A binder for this site had to cover exposed greasy side chains on the target's helices while satisfying the charged and polar groups between them. Burying hydrocarbon tends to pay, but burying a polar group without a partner is costly. The target was a putative phage-associated protein from Pseudomonadota, possibly just one domain of it, and the binder was an antibody Fv.

Target sequence: MIDGQPITLGGREFVAPPVPFSCMRRFADVFEGRATPTVEVMADIVFAALKRNYPDLDQKVFEDECLDVGNLNLAFRAVMQASSAREAAPSGEA

Starting Fv: VH: EVQLVESGGGLVQPGGSLRLSCAASGFTISSYSIHWVRQAPGKGLEWIGEIYAQDNYKNVHEKFKDRFTISVDKAKNSAYLQMNSLRAEDTAVYYCTREGEGLFLFFALDVWGQGTLVTVSS VL: DIQLTQSPSSLSASVGDRVTITCRASESYFGILPHFIQWYQQKPGKAPKLLIYAASSLQSGVPSRFSGSGSGTDFTLTISSLQPEDFATYYCQQLLFGGTFGQGTKLEIK

Here is the predicted structure of the unmutated complex.
């Protein structure tokens, strides 16, 4: 289990780990601030992160039973919080 | 009409306790993230915490975790802020506010109550 | 914790002026911070009112003279032609790590 942010979605408890690099590459425009994520992109980012800790998690079941319009923002915040805790590497200001 | 109304403010002595209420109308309070925000006289806005009751999710700022608790009563369609061990610096107007639903998609507090004043004084 | 620092703390302007208020974040968070930045207007004795969400998106019912922009750590609220009803205090806010408000910018009539 990768350390991360605890969150409860649809009554099920999760530990949200940092986003995987493949997810950051897939959605580079969002992570670099060039595009606003759609609801679908936010859900995909959340699932990609949770899949690291829950390899048997089915995306359709997760989106149907755990995520909803009321908690997607909370889920996305948890994943981004976990990801920014891992981004403690020195910035390259020169 | 979507509305939040705070109540329960008043004068309290240092070390005392007070419970603030936030009654929702026009929407189901447990289906939204509800936030508490305060504002000391002449000062800026300060976030206290949030609750999303449908999923039993709470997040209270570290500054307040030991003294303040947020809860929801679904049957009364109301949120509460329980404040214990009150201090003079807790004197403020306390607002409850709603995080926007999925149509906004972006982390905004779109409905605010009118606020309730808490004064902590000897 | 993330800190938001507004500049200026207060500002005097005349009706019809173009006004710019800035908000600087202590961290950039991969460039995603704009998705979590809001602006609020507060008039004396009233609750705050949402103006801008996601750094640049205008809330329904807010006049088009208000606009927001920014990326990385630097965000601005602009009023293109100041009206009498725009004299208020303005707050930036983020909701990525709980919530954080800037200290506010008081916009006064000159």
């Amino acid at each position: 289990m990768i350390d991360g942010q605890p969150i409860t979605l649809g009554g099920r408890e999760f530990v949200a780990p940092p986003v995987p690099f493949s997810c950051m590459r897939r959605f580079a425009d969002v992570f670099e601030g060039r595009a606003t994520p759609t609801v679908e992109v936010m859900a995909d980012i959340v699932f990609a992160a949770l899949k690291r800790n829950y390899p048997d998690l089915d995306q359709k079941v997760f989106e149907d039973e755990c995520l909803d319009v009321g908690n997607l923002n909370l889920a996305f915040r948890a994943v981004m919080q976990a990801s920014s805790a891992r981004e403690a590497a020195p910035s390259g200001e020169a | 009409e979507v509305q939040l109304v705070e109540s329960g403010g008043g004068l309290v002595q240092p070390g005392g306790s007070l419970r603030l209420s936030c009654a929702a109308s026009g929407f189901t309070i447990s289906s939204y993230s509800i936030h508490w925000v305060r504002q000391a006289p002449g000062k800026g806005l300060e976030w206290i915490g949030e609750i999303y009751a449908q999923d039993n999710y709470k997040n209270v700022h570290e500054k307040f975790k030991d003294r303040f608790t947020i809860s929801v009563d679904k049957a009364k369609n109301s949120a509460y802020l329980q404040m214990n061990s009150l201090r003079a610096e807790d004197t403020a107007v306390y607002y409850c506010t709603r995080e926007g639903e999925g149509l906004f998609l972006f982390f905004a507090l779109d409905v605010w109550g009118q606020g309730t004043l808490v004064t902590v004084s000897s | 914790d993330i800190q938001l620092t507004q500049s200026p703390s207060s500002l005097s302007a005349s009706v019809g002026d173009r006004v710019t208020i800035t908000c600087r974040a202590s961290e950039s968070y991969f460039g995603i911070l704009p998705h979590f930045i809001q602006w609020y207007q507060q008039k004396p004795g009233k609750a705050p009112k949402l103006l801008i969400y996601a750094a640049s998106s205008l809330q329904s019912g807010v006049p088009s003279r208000f606009s927001g922009s920014g990326s990385g750590t630097d965000f601005t609220l602009t009023i293109s032609s100041l009206q009498p009803e725009d004299f208020a205090t303005y707050y930036c806010q983020q909701l990525l790590f709980g919530g954080t408000f800037g200290q506010g910018t008081k916009l006064e009539i000159k």

Every structure and binding effect here was computed, not measured. Positions were numbered sequentially along each chain, not by an antibody scheme.

At the start, heavy-chain E50 and E99 formed salt bridges with target R77. Heavy-chain CDR-H2 lay against target N71 and L74, while light-chain CDR-L1 covered target F31, P37, F76 and M80.

The first mutant carried two light-chain swaps, G to I at position 31 and I to L at position 32. With these, the predicted complex stayed about as strong as before. Although the pose shifted, light-chain L32 met target F31 and M80 as its isomer had, and I31 only grazed target F31. Neither swap was kept.

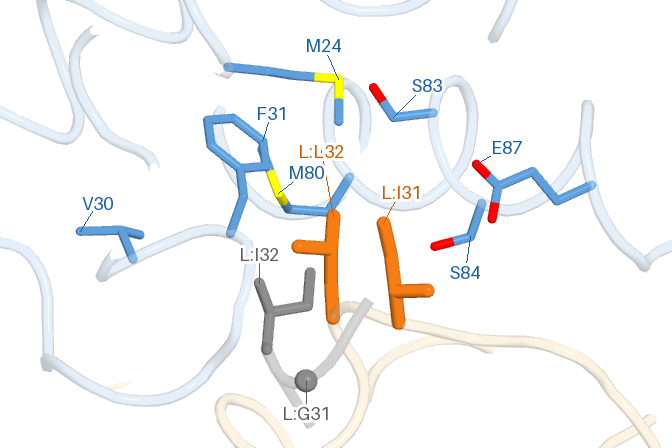
Light-chain G31I and I32L near target F31 and M80, with old side chains gray, new ones orange and target residues blue. These views use one predicted model apiece and draw its polar contacts as dashes; some don't hold up in repeat predictions, and the text doesn't count them.

When heavy-chain S to T at position 33 was combined with light-chain F to E at position 36, the target was predicted to find the Fv a far looser partner. No reliable complex emerged. Light-chain F36 had rested against target F76, R77 and M80, so a carboxylate there may have been poorly solvated, though the two swaps could not be separated.

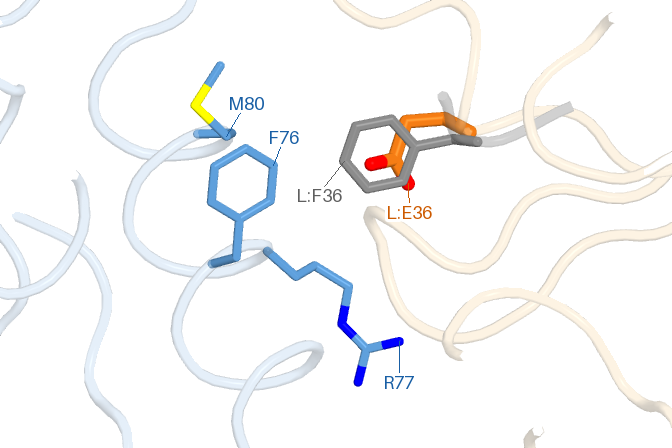
Light-chain F36E beside target F76, R77 and M80.

Next to the working design, the mutant with light-chain H to F at position 35 was predicted to bind better. Histidine had hydrogen-bonded to the backbone of target A35 and touched T36 and P37. Phenylalanine gave up that bond but covered all three target residues plus V30, suggesting that this patch valued a nonpolar ring more. This became the working design.

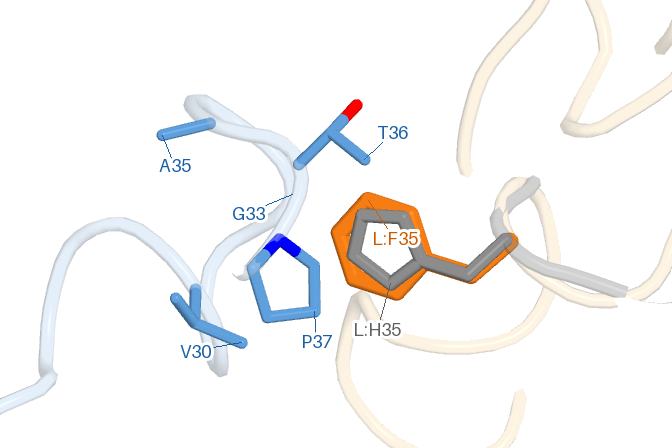
Light-chain H35F among target V30, A35, T36 and P37.

Heavy-chain Y to A at position 52, with light-chain G to N at position 31, gave a complex predicted to be far less tight, with no dependable pose. Heavy-chain Y52 had covered target G70 and N71 and hydrogen-bonded to the G70 backbone, beyond an alanine's reach. Light-chain G31 had shared a backbone hydrogen bond with target F31. Either swap could have been responsible.

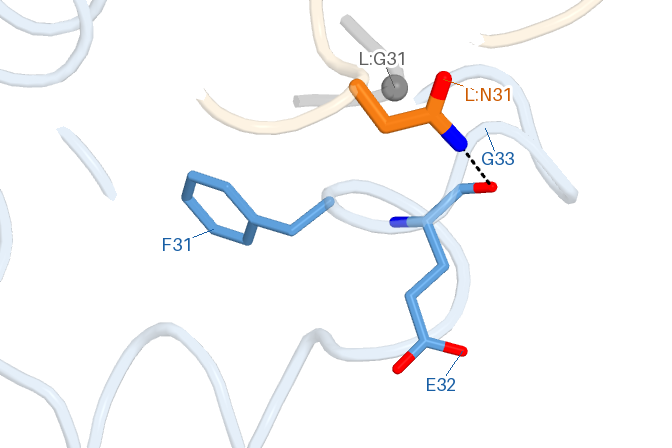
Light-chain G31N near target F31, E32 and G33.

Edited by heavy-chain Y to D at position 57 and light-chain L to P at position 96, the Fv was expected to bind far less strongly. Its placement became uncertain. Aspartate was an unlikely substitute for a ring lying on target L74. Proline, with its constrained backbone, may have disturbed the contact with target M80 and the backbone hydrogen bond to Q81 that light-chain L96 had made.

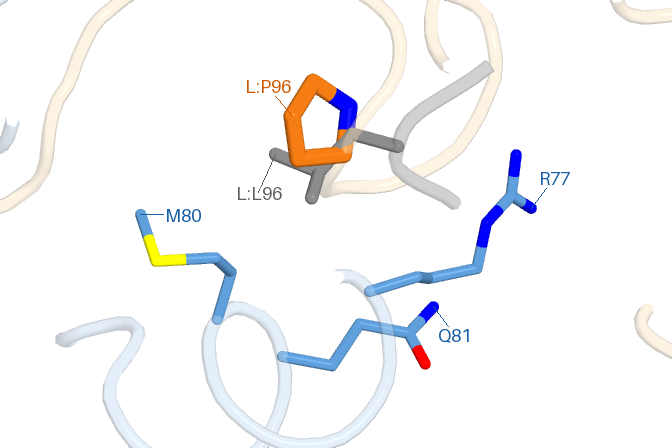
Light-chain L96P beside target R77, M80 and Q81.

Owing to heavy-chain Y to N at position 52, the modelled complex weakened. Asparagine merely brushed target G70 and L74, without tyrosine's hydrogen bond or its cover over N71, and heavy-chain F107 lost target M42. A small amide apparently could not do the work of a ring.

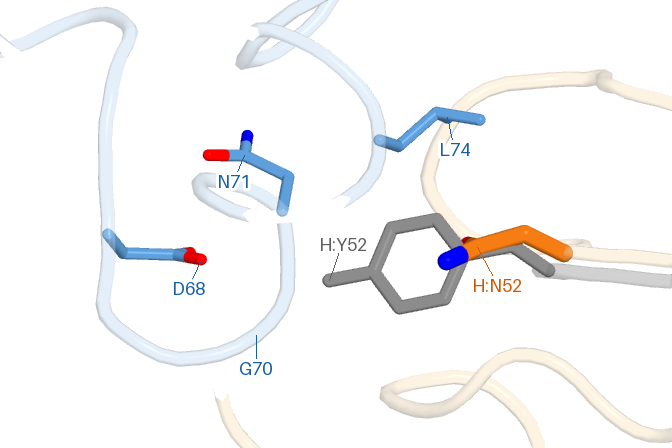
Heavy-chain Y52N near target G70, N71 and L74.

With light-chain P to K at position 34 and S to T at position 57, the target was predicted to find the Fv a tighter partner. Proline had made no lasting contact, whereas lysine lay against target G33 and hydrogen-bonded to its backbone. Light-chain F35 also reached that glycine. Position 57 stayed clear of the target, making lysine the likelier, though unproven, contributor. Both swaps were carried forward.

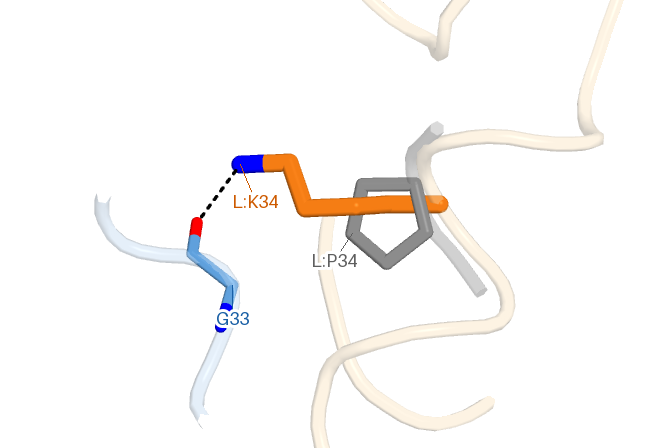
Light-chain P34K beside target G33.

Another mutant joined heavy-chain Y to N at position 52 with light-chain Y to W at 29, F to N at 35 and L to V at 96. Next to the working design, it was predicted to bind far worse, and it could not be placed reliably. It repeated an unfavorable heavy-chain swap, removed the ring covering target V30 and P37, and resized the side chains touching target S84 and M80. The blame could not be divided.

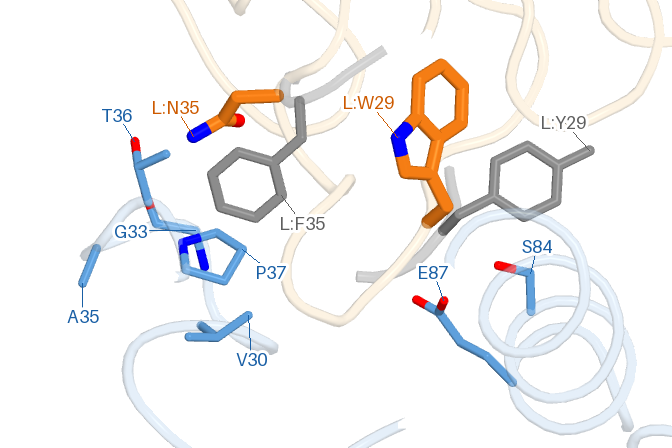
Light-chain F35N and Y29W, laid onto the earlier design's pose, near target V30, P37 and S84.

The complex with heavy-chain F to V at position 107 was computed to be less tight than the working design's. Valine kept target N73 and R77 but lost M42 and F76. Elsewhere, light-chain F36 left target M80, and heavy-chain D55 came close to the like-charged target D68. The cost may have reflected this wider rearrangement as much as the missing ring.

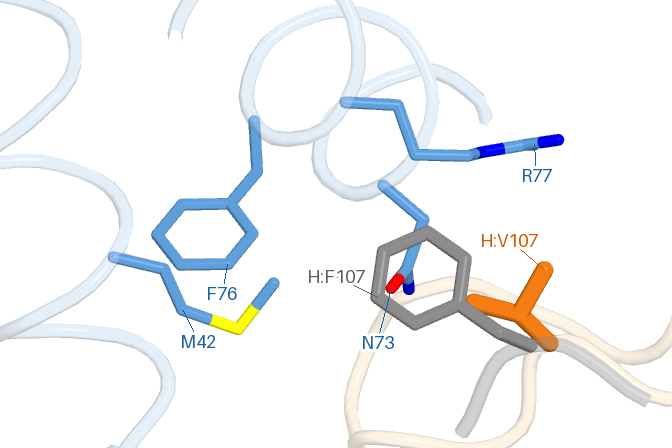
Heavy-chain F107V among target M42, N73, F76 and R77.

Given heavy-chain Y to H at position 52 and D to Y at 55, plus light-chain Y to R at 29 and G to K at 31, the Fv was expected to bind more strongly. The pose shifted. Heavy-chain H52 kept target L74, while Y55 traded aspartate's hydrogen bonds to target G10 and N71 for cover over N71 and L74 and a backbone hydrogen bond with T8. Heavy-chain Y57 and K58 gained target Q5, so CDR-H2 seemed to sit more fully along the target's strand.

Light-chain R29 let go of target S84, K31 reached the acidic target E32, and heavy-chain F107 left target F76. No single swap could claim the gain, and all four entered the working design.

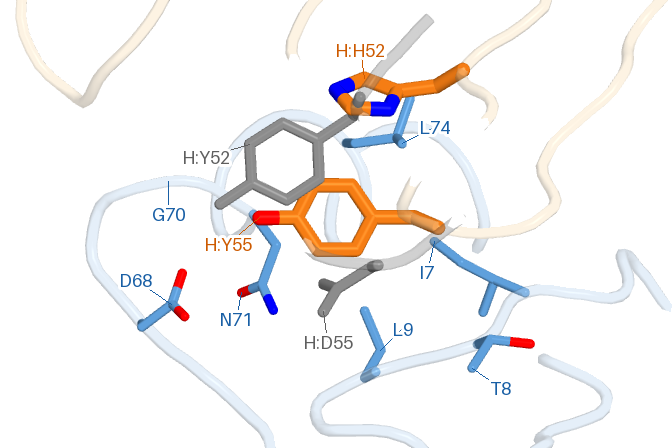
Heavy-chain D55Y and Y52H near target T8, N71 and L74.

Owing to heavy-chain Y to F at position 55 and F to L at 107, with light-chain L to T at 95 and G to E at 98, the predicted complex weakened greatly. Heavy-chain F55 still covered target N71 and L74 but lacked the backbone bond to T8, and Y57 lost target Q5, I7 and A78. Heavy-chain L107 retained only target R77. Light-chain T95 gained a backbone bond to that arginine, while E98 lost glycine's bond to target Q81. Together, the changes appeared to loosen the hold on the strand.

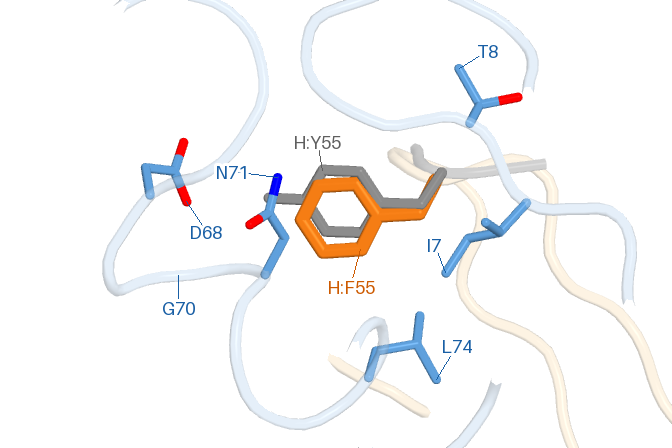
Heavy-chain Y55F near target T8, N71 and L74.

With heavy-chain N to H at position 59 and light-chain K to G at position 31, the target was predicted to find an essentially unchanged partner. Histidine turned a glancing contact with target Q81 into a hydrogen bond. Glycine gave up target E32 but restored the backbone bond with target F31. Gains and losses may have cancelled, and the working design stood.

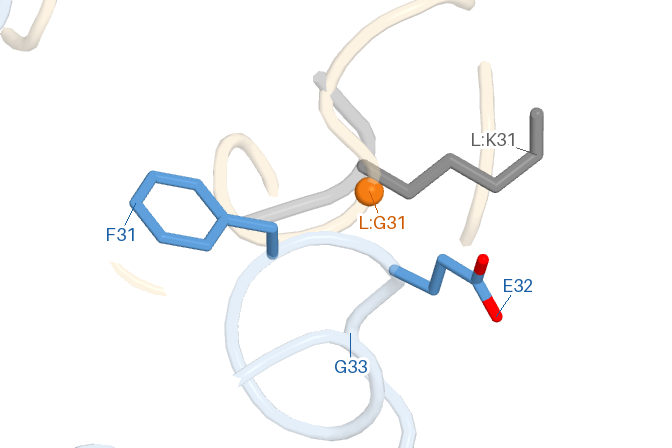
Light-chain K31G near target F31, E32 and G33.

Next to the working design, the mutant with heavy-chain Y to K at position 55 was predicted to bind far worse. Lysine still touched target N71 and L74, but the backbone bond to T8 vanished, along with heavy-chain K58's bond to target Q5 and Y57's contact with target I7. As in the F55 mutant, the strand contacts suffered, suggesting that tyrosine helped position the whole loop.

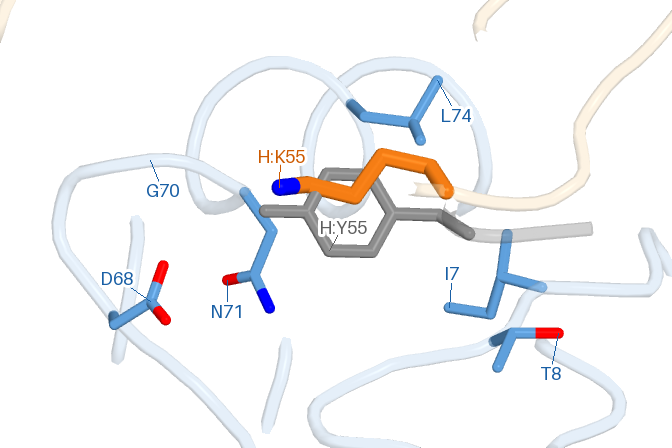
Heavy-chain Y55K near target I7, T8, N71 and L74.

Heavy-chain F to N at position 106, with light-chain A to L at position 55, gave a complex predicted to be tighter. Direct contacts did not explain this: heavy-chain position 106 only skimmed target N73 either way, and light-chain position 55 stayed off the target. However, heavy-chain F104 gained target T38 and M42, and L103 made a backbone bond to target N73, so CDR-H3 may have settled differently. Both swaps were kept.

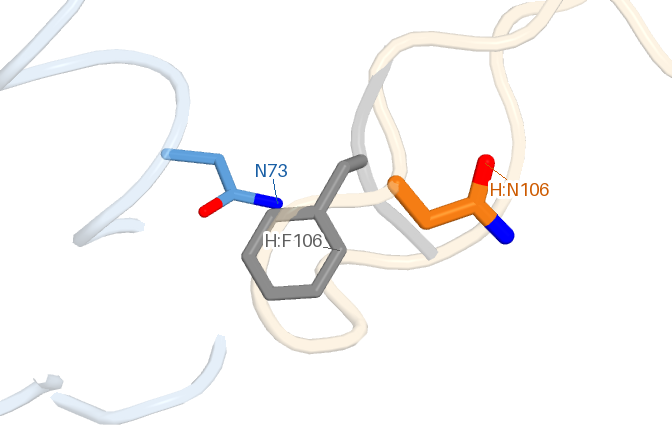
Heavy-chain F106N beside target N73.

Edited by heavy-chain S to F at position 33, the Fv was expected to bind less strongly. Serine had by then been hydrogen-bonded to target R77. Phenylalanine touched target L74 and R77 but could not supply that bond, and heavy-chain F104 lost target T38. Added bulk seemed a poor exchange for a polar partner to the arginine.

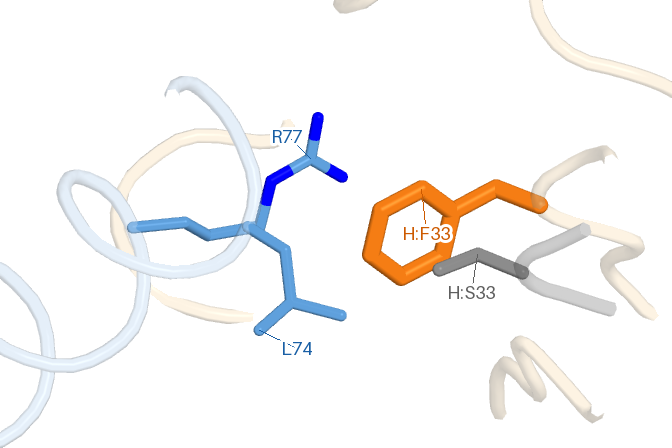
Heavy-chain S33F beside target L74 and R77.

With heavy-chain F to G at position 107 and light-chain S to T at position 28, the modelled complex remained about as strong. Glycine abandoned target N73 and R77, and heavy-chain L103 lost its bond to N73. Light-chain position 28 stayed out of contact. The contacts left this tolerance unexplained, though F107 may have mattered less once F104 covered target M42. Neither swap was adopted.

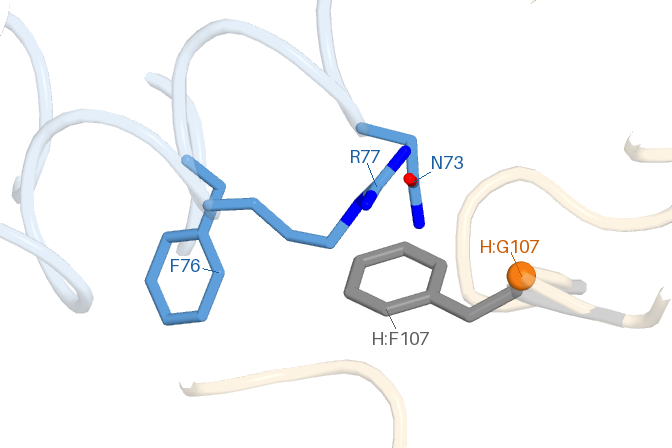
Heavy-chain F107G near target N73, F76 and R77.

The best design overall was predicted to bind far better than the start, with a confidently modelled interface. It carried heavy-chain H52, Y55 and N106, and light-chain R29, K31, K34, F35, L55 and T57.

Final Fv: VH: EVQLVESGGGLVQPGGSLRLSCAASGFTISSYSIHWVRQAPGKGLEWIGEIHAQYNYKNVHEKFKDRFTISVDKAKNSAYLQMNSLRAEDTAVYYCTREGEGLFLNFALDVWGQGTLVTVSS VL: DIQLTQSPSSLSASVGDRVTITCRASESRFKILKFFIQWYQQKPGKAPKLLIYALSTLQSGVPSRFSGSGSGTDFTLTISSLQPEDFATYYCQQLLFGGTFGQGTKLEIK

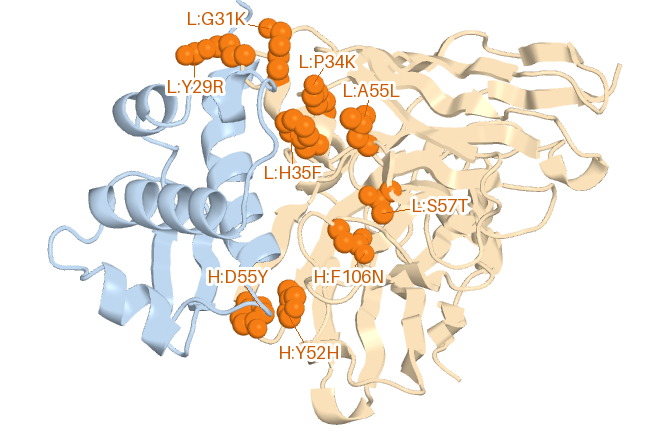
The final complex, with the target pale blue, the binder pale orange and side chains that differ from the start as orange spheres.

The predictions favored polar partners around target R77: acids at heavy-chain 50 and 99, which were never varied, and a small hydroxyl at 33. Over target L74 and the neighboring strand, they favored rings at heavy-chain 52, 55 and 57, especially tyrosine at 55, with backbone bonds to target T8 and Q5. Nonpolar side chains at light-chain 30, 32, 35, 36, 96 and 97 and heavy-chain 104 covered the greasy surface, and light-chain K34 supplied a donor for the backbone of target G33.

The predictions disfavored asparagine at heavy-chain 52, lysine at 55, phenylalanine at 33 and, in the earlier pose, valine at 107. On evidence from combined swaps only, they also argued against acids at light-chain 36 or heavy-chain 57 and proline at light-chain 96.